Binding a helical miniprotein to a Bordetella ansorpii phosphatase

The surface covered by the binder was a patch of helix, strand and loop on a protein-tyrosine-phosphatase from Bordetella ansorpii, where nonpolar side chains lay among arginines and a lysine. All structures and changes in binding described here came from computer prediction, and none was measured in the laboratory.

Target sequence: MIASPPLPLLIPICTGNLCRSPIAEALFNHHLRHLGLLARVASRGLQACDGDPPHRHALAVAALEQVEIDASKRATTIDSQDVAAATVLLAMESHHRQALIARYPHAAGKVFLLDEEGDIPDPLGQPQNVFEAVWQRIDRGVRAWILRLKQASLLADGQTVRRP

Starting binder, 85 residues: DGEEEFERRFRRRKEEFFIMFALEYIRFRRQFAEELRELGDEDEEEEEEYYLDVLAFEQGDSDFEVFLRRFFRRLRRRRERRRRR

Backbone model:
């Protein structure tokens, strides 16, 4: 039988799932849609305020960039089912990666930093222009990761699921 | 400064190759998930071995050449087990 794996699951992760990882989730969904590529995206936090909506500055920057953040998105703490299902987990900071691996050692080979330039600092408590700078760093990471995942044949092309 | 920039670019190349091999391993695991599940405890041991190799490389306890040698040894063992199946 030819294996037909489910769509890959990409998990952007930060601490609270309010400021950074919801932006990454929205940007993944935005770019994947426009590229005709298929993947599931579900952002999480290591210690989320479960049930909280994304930060107002994240929403404001998304509006300026004409990228939709799902109005129903609520902060969610990562659990073992998320880790098991994830194809890759993409951390905003090195300490996020270290904490995730300490909690789930078997995930070490699929947890990476989102941005190649290093840690994306938490903009919580900062004005909107800091969120705008964070947005740009996250967007760079998202674009690079989509390319990497496509090159590794981990993203389904919408055309490949087409029936004659 | 030029020397520091060269060292930074060299480190980035190693990290990119590491990511590339990690993604190839992830793709392999997904593509052959059913066959690997049939191996049971051997598959779990192989997965644990892999994540320990990743940690050793990232913590500086082993270099990239050691990681690659173990990676390819693991692939060779997998091919052998599939043939015996």
């Amino acid at each position: 039988m030819i294996a037909s794996p489910p769509l890959p699951l990409l998990i952007p992760i930060c601490t609270g799932n309010l400021c950074r990882s919801p932006i990454a989730e929205a940007l993944f969904n935005h770019h994947l849609r426009h590229l005709g590529l298929l993947a599931r995206v579900a952002s999480r936090g290591l210690q989320a305020c479960d049930g909280d909506p994304p930060h107002r500055h994240a929403l404001a920057v998304a509006a300026l960039e004409q990228v939709e953040i799902d109005a129903s998105k609520r902060a969610t703490t990562i659990d073992s089912q998320d880790v098991a299902a994830a194809t890759v987990l993409l951390a905003m900071e090195s300490h996020h990666r270290q904490a995730l691996i300490a909690r789930y050692p078997h995930a070490a080979g699929k947890v990476f930093l989102l941005d190649e330039e290093g840690d994306i600092p938490d903009p919580l408590g900062q004005p909107q222009n800091v969120f705008e700078a964070v947005w740009q760093r996250i967007d760079r990471g998202v674009r690079a990761w989509i390319l990497r995942l496509k090159q590794a044949s981990l993203l389904a092309d919408g055309q490949t699921v087409r029936r004659p | 400064d030029g020397e520091e920039e060269f060292e930074r670019r060299f480190r980035r190349r190693k990290e990119e190759f590491f990511i590339m091999f990690a993604l190839e391993y992830i793709r392999f695991r997904r593509q052959f998930a059913e066959e690997l599940r049939e191996l049971g405890d051997e598959d779990e041991e192989e997965e644990e071995e892999y994540y320990l190799d990743v940690l050793a490389f990232e913590q500086g306890d082993s270099d990239f050449e050691v990681f690659l040698r173990r990676f390819f040894r693991r692939l060779r063992r997998r091919r052998e087990r599939r043939r015996r199946r």

The binder's first helix lay across target Phe112, Trp145, Arg148 and Leu154 and reached the loop around Pro6. Its second helix met target Arg97 and the stretch from Pro105 to Gly109. Each trial altered the running best, initially this starting design, and was compared with it.

1. Glu34Ala removed an acidic side chain from the binder's first helix, where it had made no lasting contact with the target. The variant was predicted to bind about as well and was not retained. Alanine made no steady contact either, suggesting that the interface depended little on this side chain.

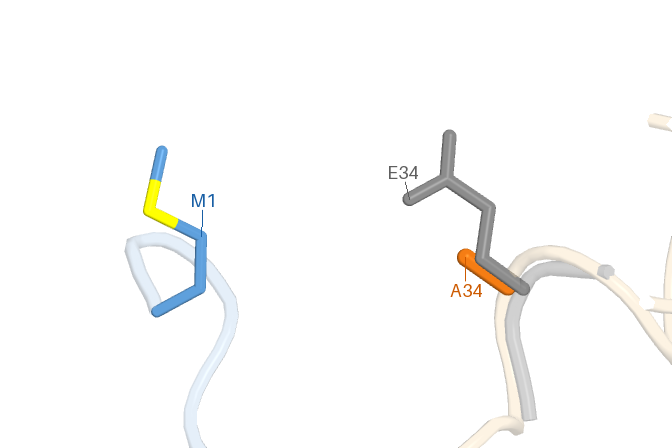
Binder Glu34Ala near target Met1, with the old side chain gray, the new one orange and target residues blue, as in all the close-ups. Only one of the repeated predictions is pictured each time, with dashes for its possible hydrogen bonds; the text counts only contacts that most of the models share.

2. Glu58Ile replaced a glutamate in the binder's second helix that had formed a salt bridge with target Arg97. Predicted engagement improved, and the variant became the running best. Isoleucine rested against the same arginine. An exposed ion pair competes with water and often contributes little, so nonpolar contact with the arginine's hydrocarbon stem may have been worth more.

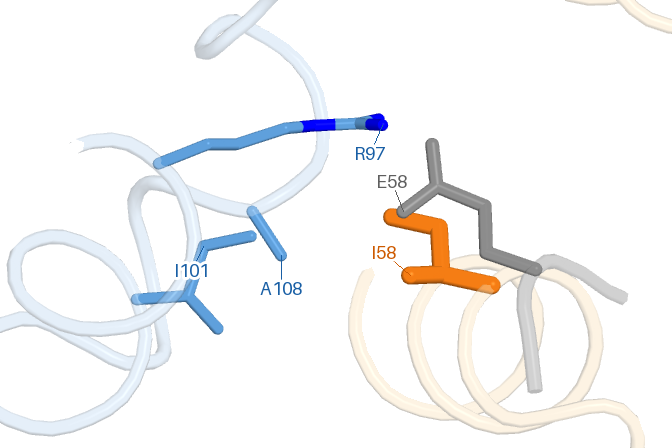
Binder Glu58Ile with target Arg97, Ile101 and Ala108.

3. Gly2Asn, Glu5Pro and Glu38Gln changed three positions in the binder's first helix, none in steady contact with the target. The outcome was no real change in predicted binding, and the running best stood. The new residues also stayed clear of the target. Elsewhere, binder Glu15 paired with target Arg97, binder Phe18 met target Phe112, and binder Arg27 hydrogen-bonded to the backbone of target Ala152. Binder Arg30 and Ile58 lost their links to target Thr87 and Arg97, respectively, so gains and losses may have cancelled.

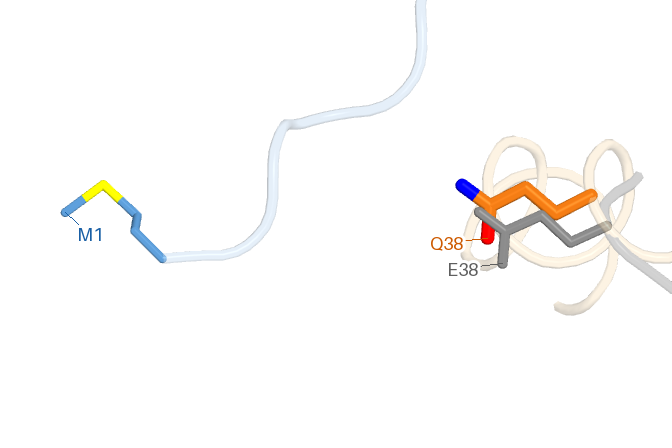
Binder Glu38Gln near target Met1.

4. Ile26Leu, Arg27Trp and Arg30Tyr altered the contact face of the binder's first helix. Ile26 had touched target Lys110 and Leu154, and Arg27 target Ser153 and Leu154. Arg30 had lain against target Pro5 and Pro8 while hydrogen-bonding to Thr87 and the Pro6 backbone. The variant was predicted to bind far worse and was discarded. Leucine exchanged target Leu154 for Phe112, tryptophan kept its predecessor's partners, and tyrosine kept only the backbone bond. Binder Tyr51 also left target Pro105 and His106. A rigid ring may have been unable to reproduce the reach and multiple hydrogen bonds of Arg30, although no replacement was tested separately.

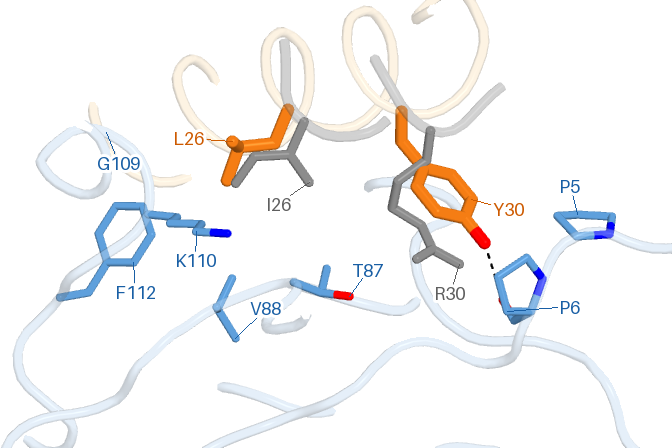
Binder Arg30Tyr and Ile26Leu with target Pro5, Pro6, Thr87, Val88, Gly109, Lys110 and Phe112.

5. Glu16Gly, Leu23His and Ile26Val also fell in the binder's first helix. Glu16 had paired with target Arg148 while lying near the like-charged Glu116. Leu23 had nestled among target Trp145, Arg148, Leu149, Ala152 and Leu154, and Ile26 against Lys110 and Leu154. Modelled engagement fell sharply, and the variant was dropped. It could not be placed reliably on the target. A polar ring in a largely nonpolar pocket, a helix-weakening glycine and a shorter side chain at position 26 could each have contributed.

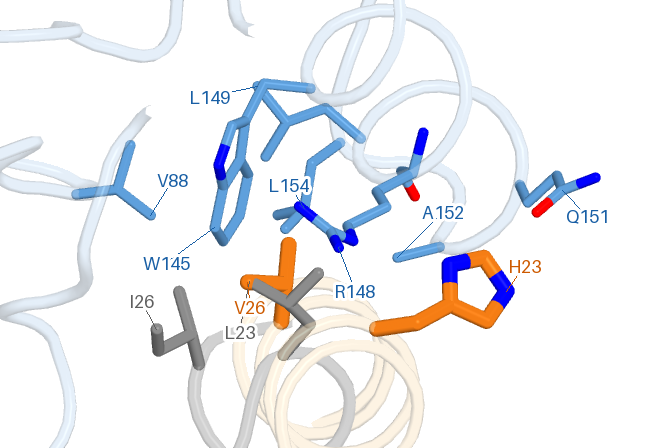
Binder Leu23His and Ile26Val, laid onto the earlier design's pose, with target Val88, Trp145, Arg148, Leu149, Gln151, Ala152 and Leu154.

6. Phe18Arg and Gln31Glu in the binder's first helix were combined with Phe71Trp in its third. Phe18 had grazed target Arg97 and Phe112, Gln31 had brushed target Ile2, and Phe71 had no steady target partner. The outcome was a predicted loss of binding, leaving the running best unchanged. None of the new residues held a contact. Binder Tyr51 and Ile58 gained links to the target's His106 backbone and Gly109, but Tyr51 left target Pro105 and binder Val54 left target Ala108 and Gly109. The replacements may have unsettled the second helix indirectly.

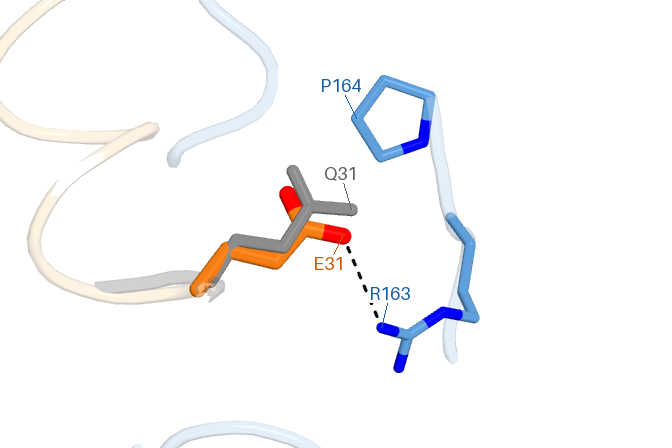
Binder Gln31Glu with target Arg163 and Pro164.

7. Phe18Trp, Arg27Tyr and Glu34Ile were made in the binder's first helix. Phe18 had lightly touched target Arg97 and Phe112, Arg27 had rested on target Ser153 and Leu154, and Glu34 had no lasting target contact. The variant was predicted to bind worse and was set aside. Tryptophan settled against target Phe112, tyrosine kept the arginine's partners, and isoleucine found none. Binder Met20 reached target Arg148, but binder Tyr51 and Leu55 lost target Pro105 and Ala108, respectively. Added bulk on one helix may have cost the other its fit.

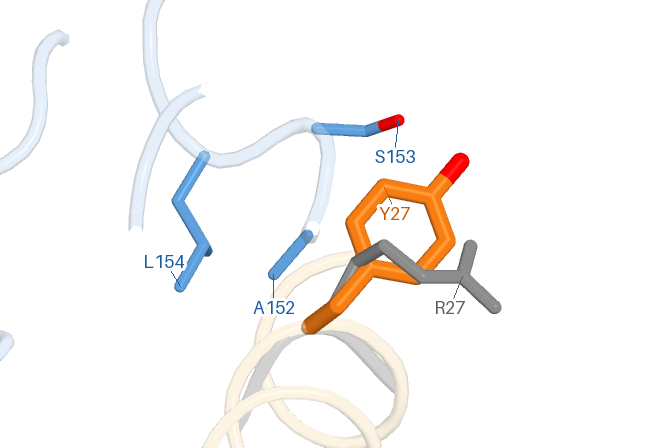
Binder Arg27Tyr with target Ala152, Ser153 and Leu154.

8. Leu23Phe, Arg30Met and Ile58Glu changed three binder contacts: the leucine in the target's Trp145 pocket, the arginine bonded to target Pro6 and Thr87, and the isoleucine against target Arg97. Predicted engagement was greatly reduced, and the variant was not kept. No dependable binding arrangement emerged. The return to glutamate undid the favorable replacement of trial 2, methionine lacked arginine's hydrogen-bond donors, and phenylalanine may have crowded the pocket. Their shares of the loss could not be separated.

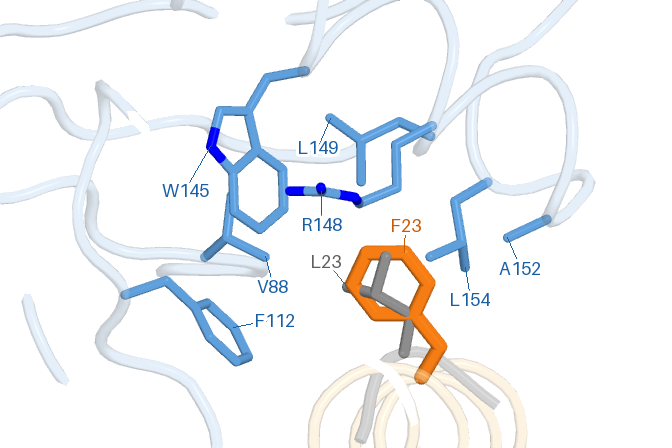
Binder Leu23Phe with target Val88, Phe112, Trp145, Arg148, Leu149, Ala152 and Leu154.

9. Ala22Pro replaced a small residue in the middle of the binder's first helix that had sat against target Phe112. The outcome was a large loss of predicted binding, and alanine was retained. The variant's position on the target was uncertain. Proline cannot donate a backbone hydrogen bond and probably distorted the helix immediately beside binder Leu23.

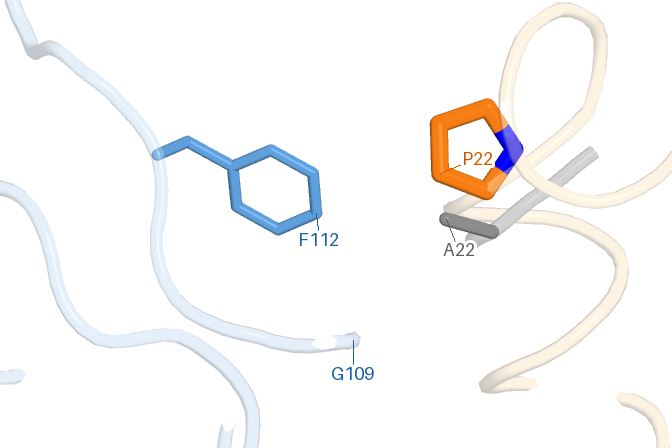
Binder Ala22Pro with target Gly109 and Phe112.

10. Arg9Glu and Glu34Ala in the binder's first helix accompanied Arg82Val in its third. None of the original residues had held a target contact. The variant was predicted to bind better and became the running best, carrying all three replacements forward with Ile58. The new side chains made no steady contacts either, so the interface offered no explanation. Glu34Ala alone had been neutral in trial 1, which pointed to the other two replacements or to the combination.

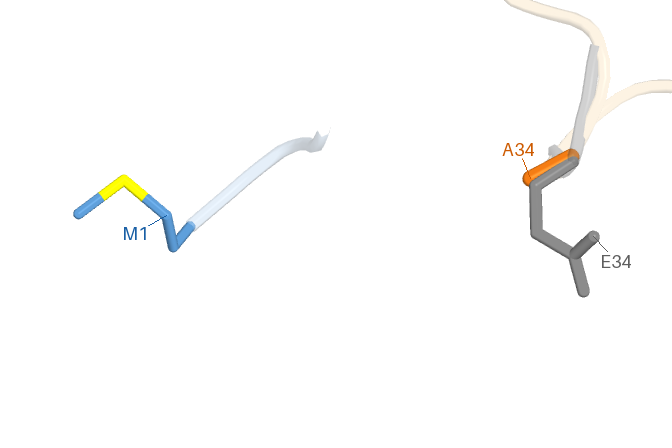
Binder Glu34Ala near target Met1.

11. Leu23Val shortened the binder side chain enclosed by target Trp145, Arg148, Leu149, Ala152 and Leu154. Computed engagement dropped steeply, and leucine was kept. The variant had no well-defined placement on the target. Valine is shorter, branches next to the backbone and favors helices less, so it probably could not fill the pocket. Together with the histidine and phenylalanine variants, this single replacement suggested a need for leucine's shape as well as its nonpolar character.

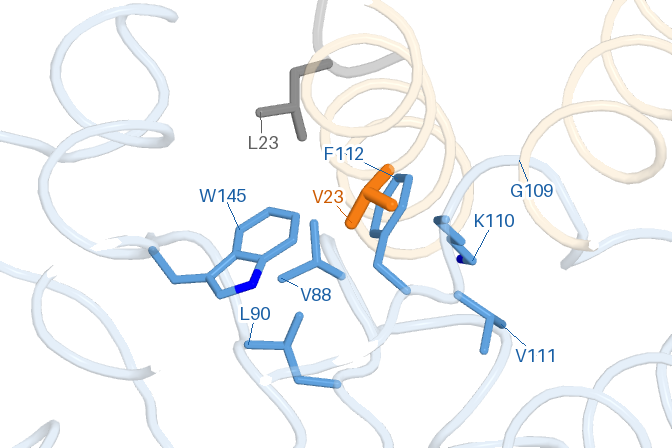
Binder Leu23Val, laid onto the earlier design's pose, with target Val88, Leu90, Gly109, Lys110, Val111, Phe112 and Trp145.

12. Glu35Leu and Glu38Gln in the binder's first helix and Glu44Ala in its second removed three negative charges, none with a steady target partner. The outcome was a large predicted loss of binding, and the variant was discarded. Leu35 just reached target Ile2, the binder shifted, and its Tyr51 lost target Pro105 and His106. Glu38Gln had been tolerated with different companions in trial 3. Altered charge or helix packing may have moved the binder, but the contacts did not reveal the cause.

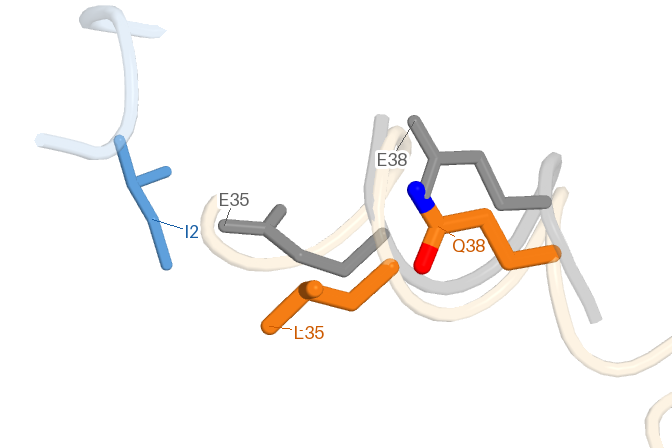
Binder Glu35Leu and Glu38Gln with target Ile2.

13. Ile26Ala trimmed the side chain in the binder's first helix that had spanned target Lys110 and Leu154. The variant was predicted to bind worse and was not adopted. Alanine reached only Leu154, and binder Arg30, one turn away, lost its hydrogen bond to target Thr87. Isoleucine probably supplied the bulk needed to cover the lysine's hydrocarbon stem and steady this end of the interface.

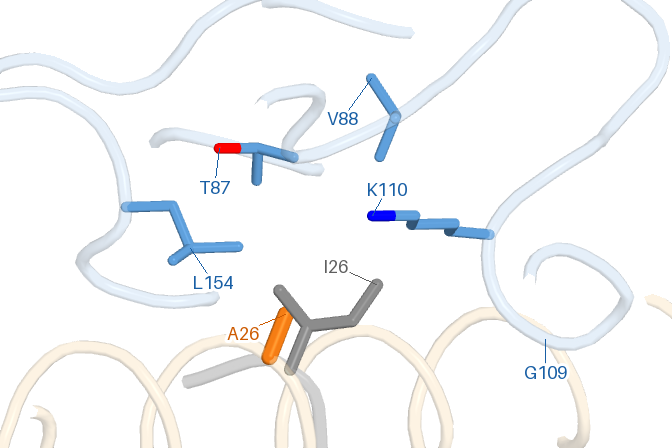
Binder Ile26Ala with target Thr87, Val88, Gly109, Lys110 and Leu154.

14. Val54Ala reduced a residue in the binder's second helix that had lain against target Ala108 and Gly109. Predicted engagement declined, and valine was retained. Alanine touched only Ala108, which binder Ile58 now also reached. Glycine leaves the target backbone exposed, and valine's two methyl groups probably covered that shallow surface more fully.

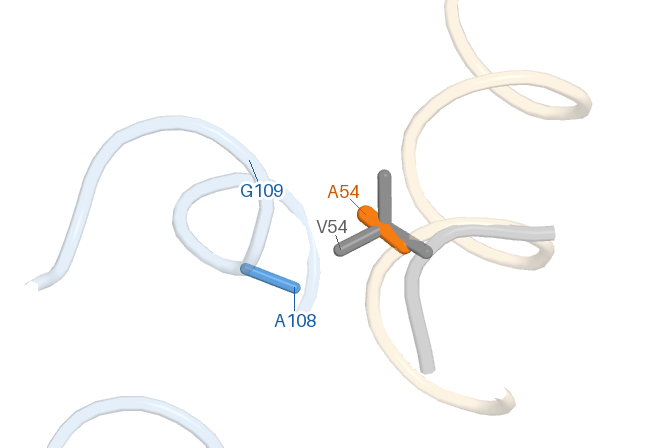
Binder Val54Ala with target Ala108 and Gly109.

15. Glu15Arg in the binder's first helix was combined with Asp43Gln and Val54Phe in its second. Of the original residues, only Val54 had held the target, at Ala108 and Gly109. The outcome was a large loss of predicted binding, and the running best stood. Arg15 only skimmed target Glu116, Gln43 made no steady contact, and Phe54 left valine's site to graze target Arg97. Binder Met20 and Ile26 gained contacts, but binder Tyr51 and Leu55 lost target Pro105, His106 and Ala108. The ring may have pushed the second helix away, although its effect was not isolated.

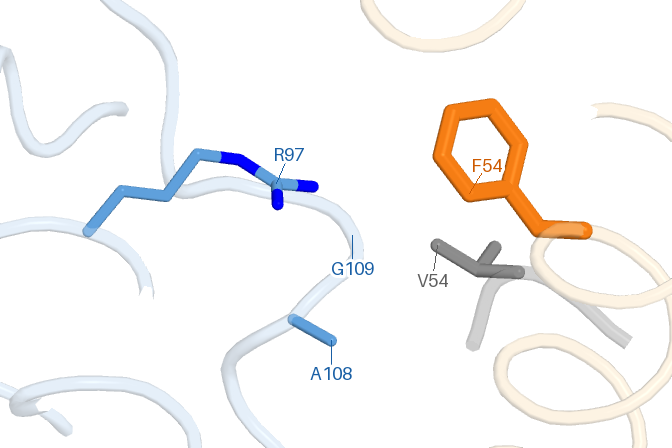
Binder Val54Phe with target Arg97, Ala108 and Gly109.

The best design overall was that of trial 10, carrying Arg9Glu, Glu34Ala, Glu58Ile and Arg82Val. It was predicted to bind far better than the starting design, through a confidently modelled interface.

Final binder: DGEEEFEREFRRRKEEFFIMFALEYIRFRRQFAAELRELGDEDEEEEEEYYLDVLAFIQGDSDFEVFLRRFFRRLRRRRERVRRR

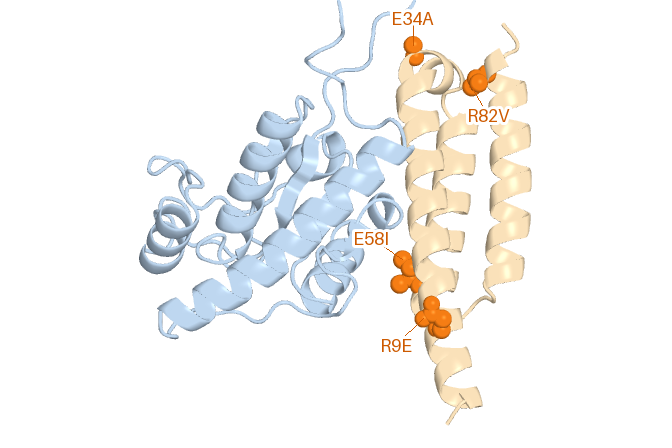
The whole final complex, with the target pale blue, the binder pale orange and side chains that differ from the start as orange spheres.

For this target, the predictions favored closely fitted nonpolar side chains on two helices. On the first, binder Leu23 filled the pocket beside target Trp145, and Ile26 spanned target Lys110 and Leu154. Binder Phe18, Ile19 and the small, helix-compatible Ala22 covered target Phe112. Arg30 supplied hydrogen bonds to target Thr87 and the Pro6 backbone, although it was replaced only in combinations. On the second helix, the predictions preferred a medium-sized valine at position 54 over target Ala108 and Gly109, and isoleucine over glutamate at position 58 against target Arg97. Binder Tyr51 lay on target Pro105 and His106, and several weaker variants lost one or both of those contacts.

The predictions argued against shrinking binder positions 23, 26 or 54 and against proline within the contact face. Less certainly, they disfavored larger aromatic residues at fitted positions and the joint removal of the glutamates at 35, 38 and 44. Replacements outside the interface moved predicted binding in both directions, so a lack of contact did not make a position free to change.